The starting design is an antibody Fv that sits across helices and a loop of a TetR-family transcriptional regulator with a Firmicutes-type C-terminal domain.

Target: MFSERYVDRMISYHAGIFRSLIAGGEIRDEDPDTLAWMYVSPVITLLSVCDRQPEREAESLEKLDAHVKLFFRTFNIERGEK

Starting design: VH: QVQLQESGPGLVKPSETLSLTCTVSGFSINDYLWHWVRQAPGKGLEWLGVIKSGGGTHYNTPFTSRLTISVDTSKNQFSLKLSSVTAADTAVYYCAREDAGDFDHWGQGTLVTVSS VL: EIVLTQSPDFQSVTPKEKVTITCRASQSIYYYLHWYQQKPDQSPKLLIKHADELESGIPSRFSGSGSGTDFTLTINSLEAEDAATYYCQQTRGVRITFGQGTKLEIK

Folding the sequences together gives this model.
Amino acid sequence: MFSERYVDRMISYHAGIFRSLIAGGEIRDEDPDTLAWMYVSPVITLLSVCDRQPEREAESLEKLDAHVKLFFRTFNIERGEK
Amino acid sequence: QVQLQESGPGLVKPSETLSLTCTVSGFSINDYLWHWVRQAPGKGLEWLGVIKSGGGTHYNTPFTSRLTISVDTSKNQFSLKLSSVTAADTAVYYCAREDAGDFDHWGQGTLVTVSS
Amino acid sequence: EIVLTQSPDFQSVTPKEKVTITCRASQSIYYYLHWYQQKPDQSPKLLIKHADELESGIPSRFSGSGSGTDFTLTINSLEAEDAATYYCQQTRGVRITFGQGTKLEIK
Repeated sequence: MFSERYVDRMISYHAGIFRSLIAGGEIRDEDPDTLAWMYVSPVITLLSVCDRQPEREAESLEKLDAHVKLFFRTFNIERGEK
Repeated sequence: QVQLQESGPGLVKPSETLSLTCTVSGFSINDYLWHWVRQAPGKGLEWLGVIKSGGGTHYNTPFTSRLTISVDTSKNQFSLKLSSVTAADTAVYYCAREDAGDFDHWGQGTLVTVSS
Repeated sequence: EIVLTQSPDFQSVTPKEKVTITCRASQSIYYYLHWYQQKPDQSPKLLIKHADELESGIPSRFSGSGSGTDFTLTINSLEAEDAATYYCQQTRGVRITFGQGTKLEIK
């Protein structure tokens, strides 16, 4: 079980990372807090699934990998576009 | 210990370009975000802009036509140029490091006076 | 642009008393609000990050609270060395703004 304060700190940490990525021109200039919530929320959900049903770990890892790949494919800035 | 040090001319003539350099010790300029902030005498803090090495810059709206921030990775430095200065640009100029939102390290500041 | 408005602009205070400074944002900045202390002729020093997280090395008499648009910096038992100007700062987006400052003086 995650406390609200724990989740807020996870969000603020990731928002800081997204601020840096935006400033570096690596991802789209979107709201860093929104990006953090979009990135972190599936991870929290998958951890909850694994906690309640440990036999689903392999499934959860596959979903996490798909999530991370899709997230950055969606928000990465393509270099050298013509 | 991370150490930031502003340097440059303390006196600049109106209509000319104000040029400052921040020298960074203890960390690579290629990490973190690097900011310029100024403070006119008796006034509050005014954010000027930010740079990430190898990436873009973002400037406070009033300065977009006059401000350039750049990085020299070989010297571990980042710089500010503010063109067409007036007396209103007289201020103490600070460089600062951002770590995930907060500015945890600041230079000592350097006063730049714009006067004939 | 996100405007931060501090209250009061100036306050003359007695040692050992509790001091409260407020910062109001023109739109929600969630908890991306930081507090700085600036003593005369010195650089700003980080006190509180993310609304309520005390920076390492800062005395526990300092605390922060709030979220969204309304934030408070509290000094629970004022010391003479706390005479300074205090600034709030928002970092919701890449572009930064500061409050106008609150100057505390000791009676």

All structures and outcomes here are computed predictions, not measurements. Binder residues carry H: (heavy) or L: (light), target residues have no prefix, and numbering is sequential along each chain.

H:K52 hydrogen-bonds to S20 and forms a salt bridge with E26, while H:E98 pairs with R19. L:Y32 lies against S12, A15 and D33, and further salt bridges join L:D52 to R5 and L:R92 to D31. Each design modifies the best design so far, and only improvements carry forward.

## Design 1

Problem: Are G to A at position H:55 and V to A at position L:94 predicted to weaken or strengthen the grip?

Solution: Weaken it greatly. Beforehand, H:G55 grazes A23 and G24, and L:V94 rests on I22. The variant has no reliable placement, so contacts cannot assign blame.

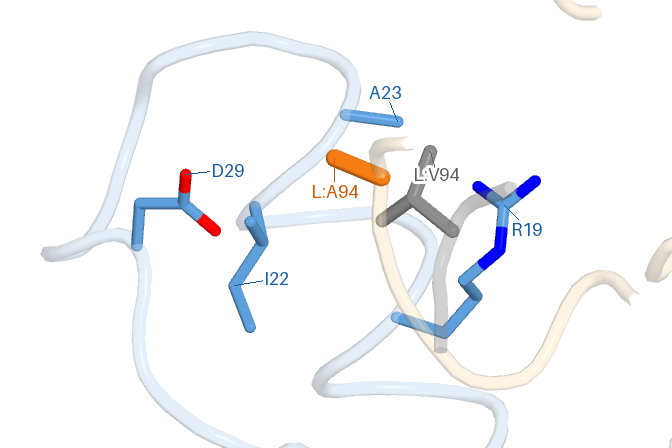
V to A at position L:94 near I22, with the old side chain gray, the new orange and target residues blue. Dashes in these pictures mark polar contacts in a single prediction; the text goes by what most predictions agree on, which may be fewer bonds.

## Design 2

Problem: Do K to R at position H:52 and G to R at position H:56 weaken or strengthen predicted binding?

Solution: They weaken it sharply. The original residues bond to S20, E26 and the A23 backbone. The modelled complex is too uncertain to show what either arginine does.

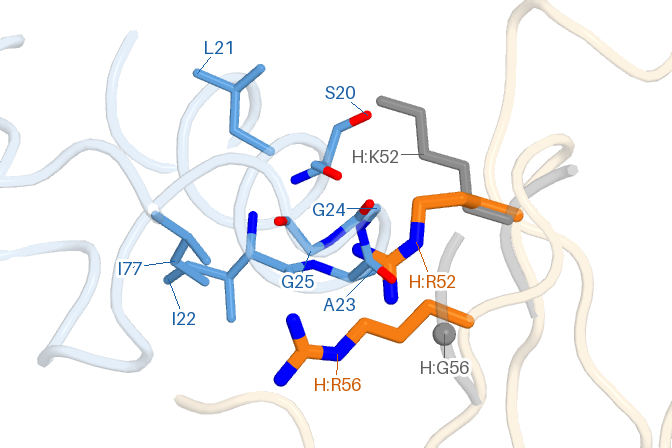
Arginines at H:52 and H:56 near S20 and A23, overlaid on the earlier pose.

## Design 3

Problem: Weaker or stronger in prediction: the binder with only G to R at position H:56?

Solution: Neither. The backbone bond to A23 survives, and arginine adds contact with G25. This suggests that design 2 suffers from H:R52, alone or in combination.

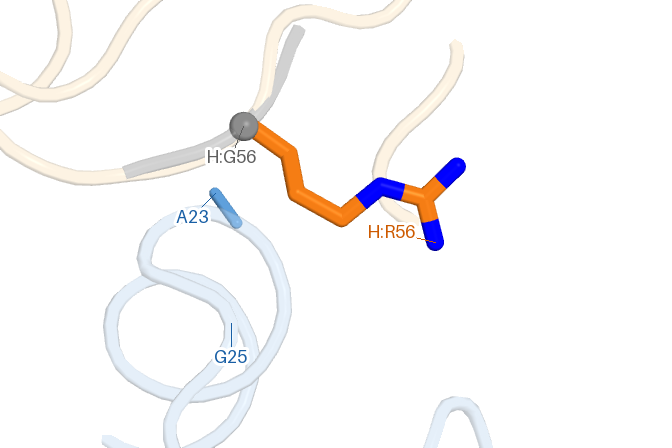
G to R at position H:56 beside A23 and G25.

## Design 4

Problem: Does A to L at position H:100 sacrifice predicted binding strength?

Solution: No, strength improves. Alanine only brushes G16, whereas leucine lies against Y13, G16 and I17, probably burying more of this hydrophobic patch. The substitution carries forward.

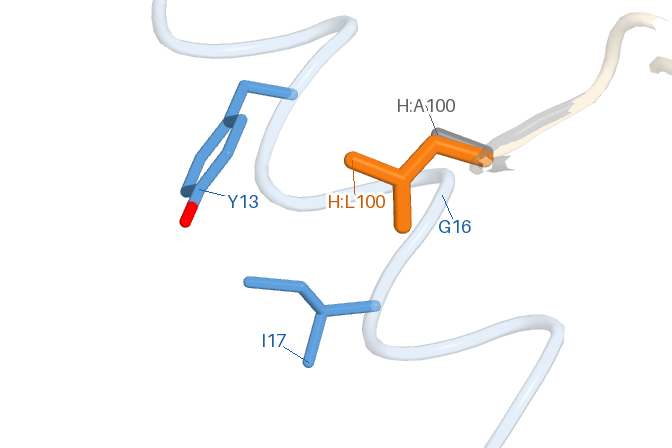
A to L at position H:100 with Y13, G16 and I17.

## Design 5

Problem: Would you expect R to H at position L:92 and G to Y at position L:93 to loosen or tighten the grip?

Solution: The predicted grip loosens. Histidine replaces the D31 salt bridge with a hydrogen bond, while tyrosine keeps the backbone bond to R19. Lost charge pairing is a plausible cause, but it is not isolated.

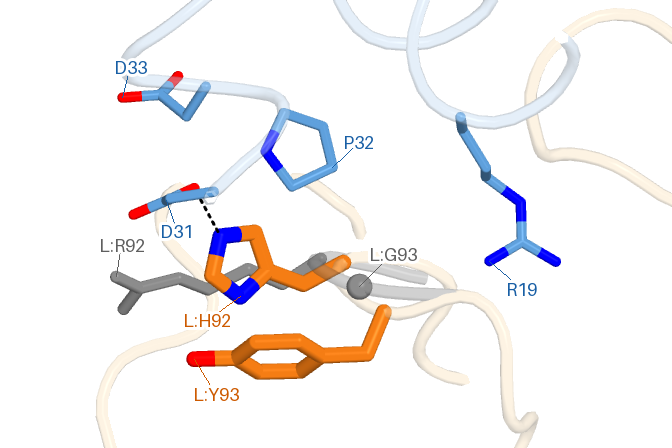
Histidine at L:92 and tyrosine at L:93 near R19 and D31.

## Design 6

Problem: Does Y to V at position L:32 weaken or strengthen modelled binding?

Solution: It weakens it greatly. Tyrosine covers S12, A15 and D33 and hydrogen-bonds to D33. Valine, apparently too short, scarcely reaches S12, and H:K52 also loses some contact with S20.

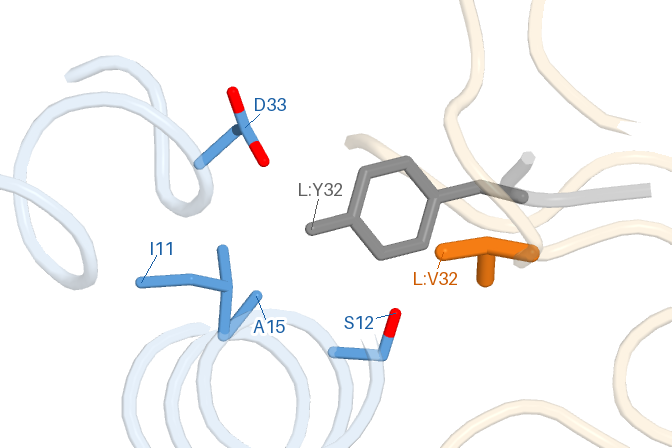
Y to V at position L:32 with S12, A15 and D33.

## Design 7

Problem: Weaker or stronger in prediction: the binder with H to R at position H:58?

Solution: Stronger. Arginine keeps the hydrogen bond to the I22 backbone and trades packing against A23 for a salt bridge with D29, which its length and charge likely suit. L:V94 also gains contact with R19. The substitution is kept.

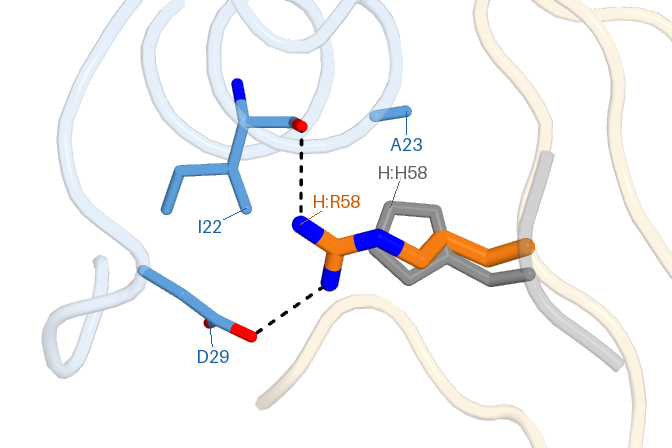
H to R at position H:58 with I22, A23 and D29.

## Design 8

Problem: Do G to D at position H:101 and Y to S at position L:30 sacrifice predicted strength?

Solution: Yes. Aspartate gains packing against R19, but serine nearly loses the contact tyrosine makes with D33, and L:V94 lets go of R19. The two substitutions' effects cannot be separated.

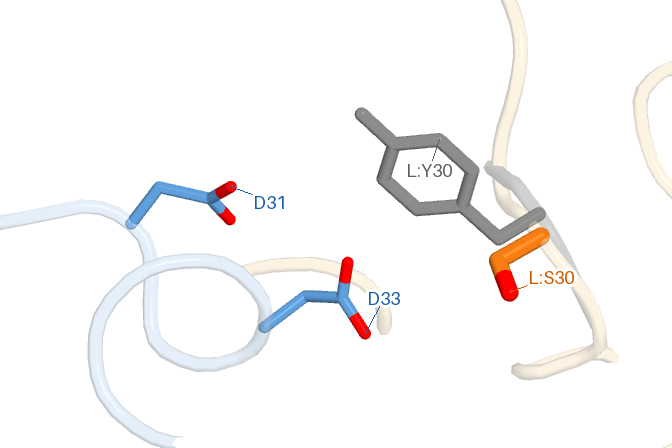
Y to S at position L:30 near D31 and D33.

## Design 9

Problem: Can you tell whether Y to W at position L:32 weakens or strengthens the modelled grip?

Solution: It weakens it greatly. Tryptophan keeps tyrosine's contacts, so these do not explain the drop. Elsewhere, H:L100 loses Y13 and I17, and L:Y31 loses packing against D8, perhaps because the larger ring disturbs the fit.

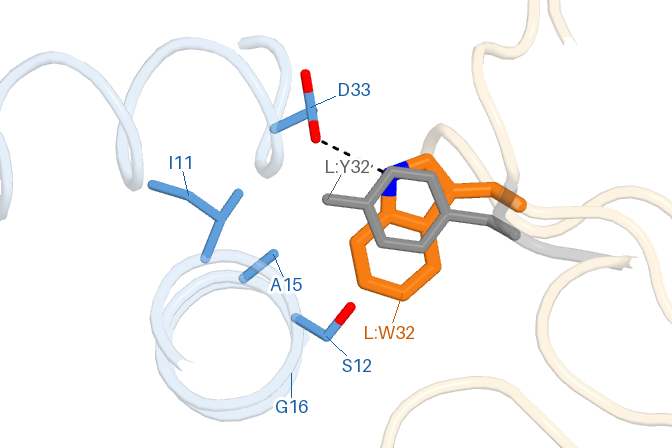
Y to W at position L:32 with S12, A15 and D33.

## Design 10

Problem: Does K to L at position H:52 weaken or strengthen predicted binding?

Solution: It weakens it severely. Leucine rests against A23 and G24 but cannot supply lysine's hydrogen bonds to S20 or its salt bridge with E26. Packing alone seems insufficient here.

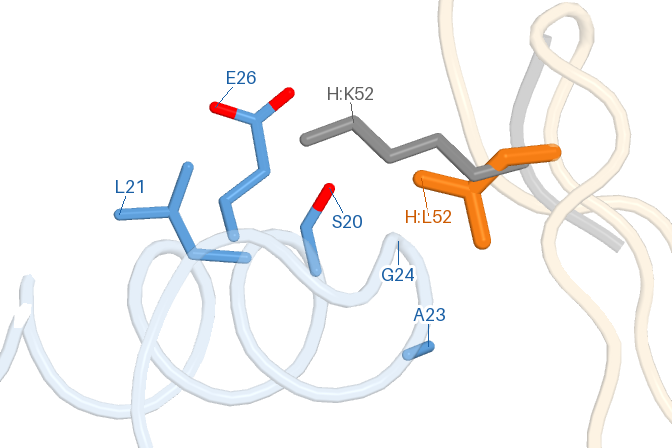
K to L at position H:52 with S20, G24 and E26.

## Design 11

Problem: Weaker or stronger in prediction: the binder with D to F at position L:52?

Solution: Much weaker. The R5 salt bridge disappears, and phenylalanine finds no stable partner. The binder shifts, losing heavy-chain bonds to the S20 and I22 backbones, so the aspartate may help fix its orientation.

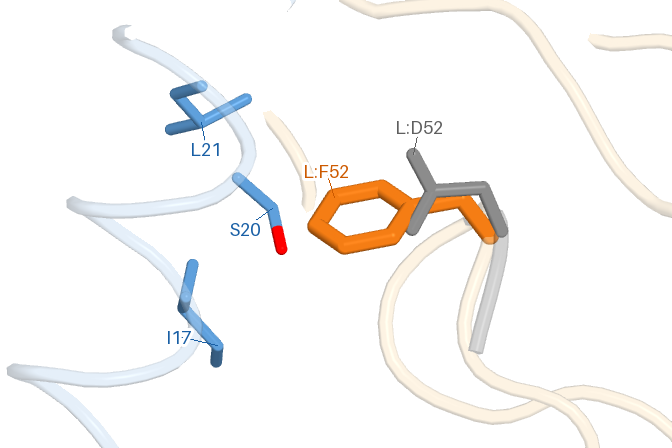
D to F at position L:52, with I17, S20 and L21 drawn and the old binder overlaid on the new pose.

## Design 12

Problem: Does G to S at position H:56 sacrifice computed binding strength?

Solution: No, strength is about the same. Glycine now only skims A23 and G24. Serine bonds to the A23 backbone and touches G24, without evident benefit.

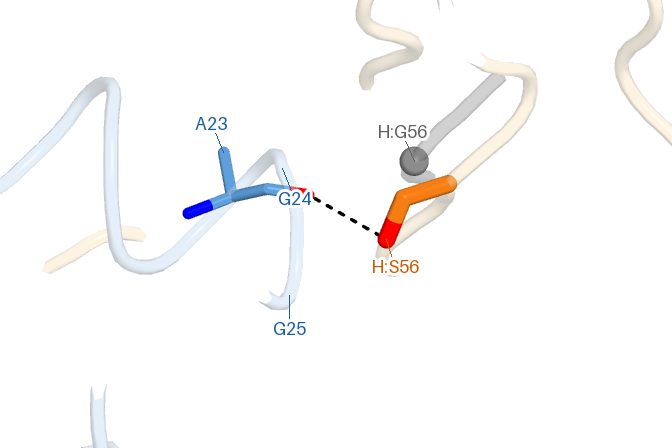
G to S at position H:56 beside A23 and G24.

## Design 13

Problem: Would Y to R at position L:31 and V to I at position L:94 loosen or tighten the predicted grip?

Solution: Neither, it is essentially unchanged. Arginine gains a salt bridge with D8 but loses S12 and approaches the positive R5. Isoleucine still lies against R19 and A23 but loses I22 and the backbone bond to R19. Gains and losses may cancel.

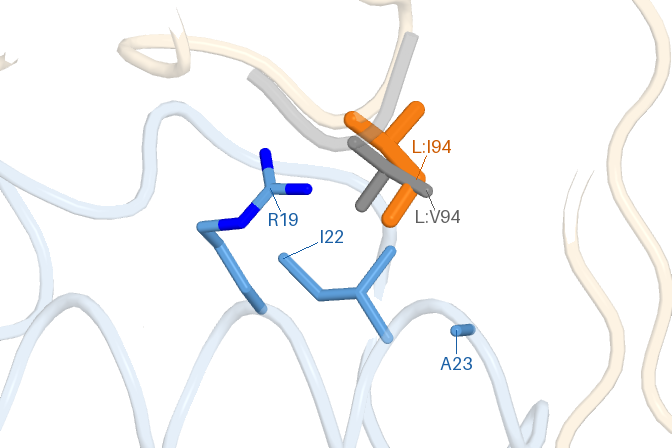
V to I at position L:94 with R19, I22 and A23.

## Design 14

Problem: Do G to S at position H:56 and R to N at position L:92 weaken or strengthen predicted binding?

Solution: They weaken it greatly, leaving no trustworthy binding arrangement. The serine alone is harmless in design 12, so suspicion falls on asparagine, which lacks the charge to pair with D31.

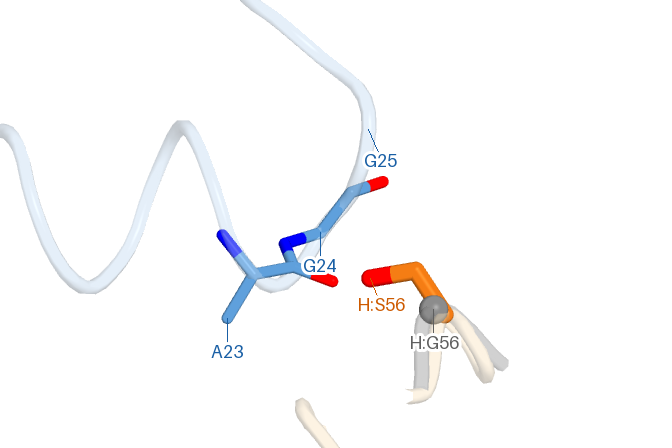
G to S at position H:56 near A23 and G24, overlaid on the earlier pose.

## Design 15

Problem: Weaker or stronger in prediction: G to N at position H:54 with Y to R at position L:31?

Solution: Stronger. Where glycine makes no lasting contact, asparagine meets G24 and hydrogen-bonds to its backbone. Arginine gives up tyrosine's contacts with D8 and S12 and sits near R5. Asparagine looks the likelier contributor, but neither is tested alone. Both carry forward.

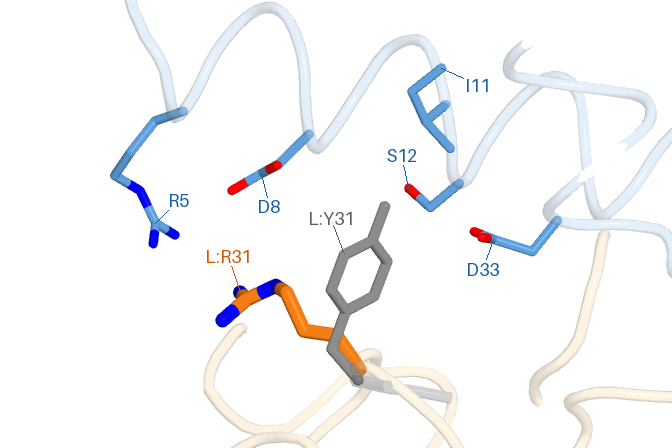
Y to R at position L:31 with R5, D8 and S12.

## Design 16

Problem: Do L to D at position H:100 and R to Q at position L:31 sacrifice predicted strength?

Solution: Yes, heavily. Aspartate abandons Y13 and I17, plausibly because a short, charged side chain suits that patch poorly. Glutamine removes the like charge near R5 but finds no partner, and L:D52 loses its salt bridge. Either substitution could contribute.

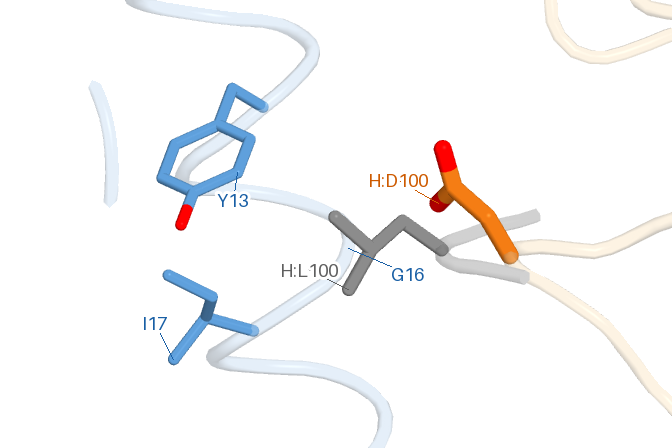
L to D at position H:100 with Y13, G16 and I17.

## Design 17

Problem: Can you say whether K to R at position H:52 and V to G at position L:94 weaken or strengthen the modelled grip?

Solution: They weaken it greatly. Arginine keeps most of lysine's contacts but misses the S20 backbone, while glycine forfeits valine's packing against R19, I22 and A23. Both losses may matter.

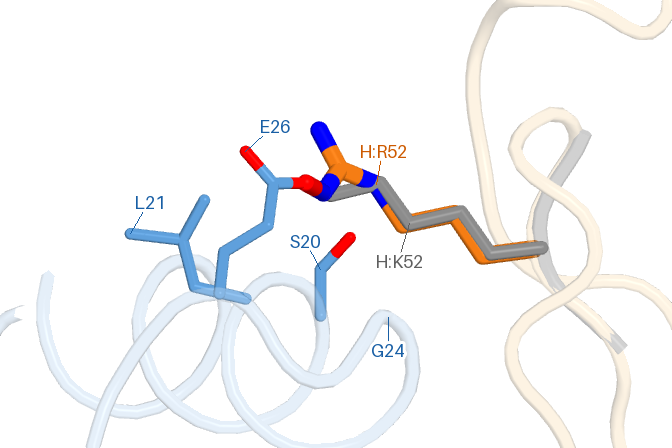
K to R at position H:52 with S20, G24 and E26.

## Design 18

Problem: Do Y to H at position L:32 and V to A at position L:94 weaken or strengthen predicted binding?

Solution: They weaken it. Histidine holds D33 but loses S12 and A15, and alanine retains none of valine's contacts. A new salt bridge between L:E53 and R9 apparently cannot compensate.

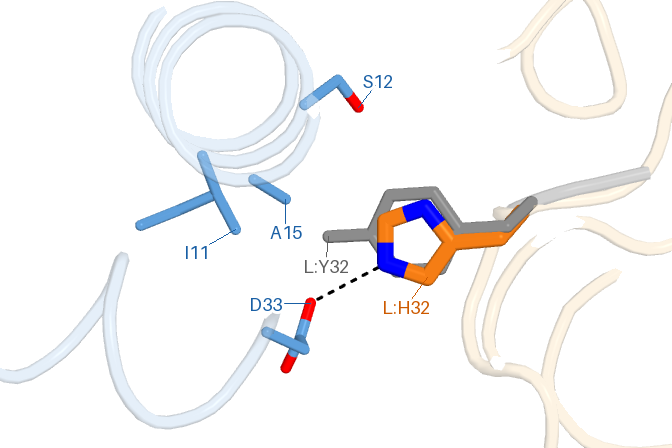
Y to H at position L:32 with S12, A15 and D33.

## What the predictions favor

Design 15 is the best overall, with a confidently modelled interface and far better predicted binding than the start. It carries H:N54, H:R58, H:L100 and L:R31.

Final design: VH: QVQLQESGPGLVKPSETLSLTCTVSGFSINDYLWHWVRQAPGKGLEWLGVIKSNGGTRYNTPFTSRLTISVDTSKNQFSLKLSSVTAADTAVYYCAREDLGDFDHWGQGTLVTVSS VL: EIVLTQSPDFQSVTPKEKVTITCRASQSIYRYLHWYQQKPDQSPKLLIKHADELESGIPSRFSGSGSGTDFTLTINSLEAEDAATYYCQQTRGVRITFGQGTKLEIK

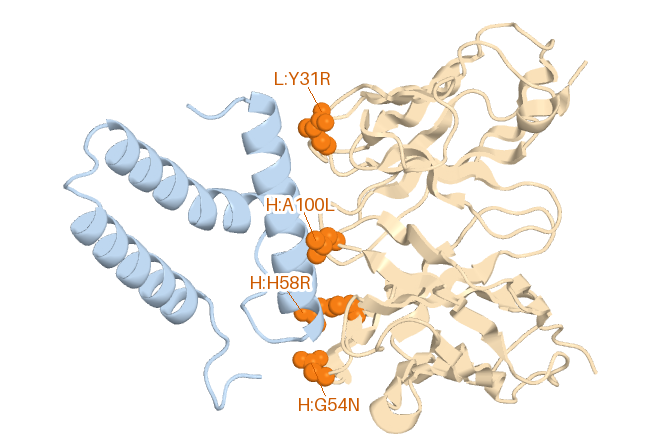
The final complex, with the target pale blue, the binder pale orange and side chains that differ from the start as orange spheres.

The predictions favor a hydrophobic side chain such as leucine at H:100 against Y13, G16 and I17, and tyrosine at L:32 across S12, A15 and D33. They also favor complementary charges: lysine at H:52 for E26 and S20, arginine at H:58 for D29, aspartate at L:52 for R5 and probably arginine at L:92 for D31. H:E98 pairs with R19 but is never varied.

Paired substitutions more tentatively support asparagine at H:54 and valine or isoleucine at L:94, while H:56 accepts glycine, serine or arginine. The changes to avoid are removing those charge pairs, making L:32 smaller or bulkier and, less certainly, shrinking L:94 or putting an acid at H:100.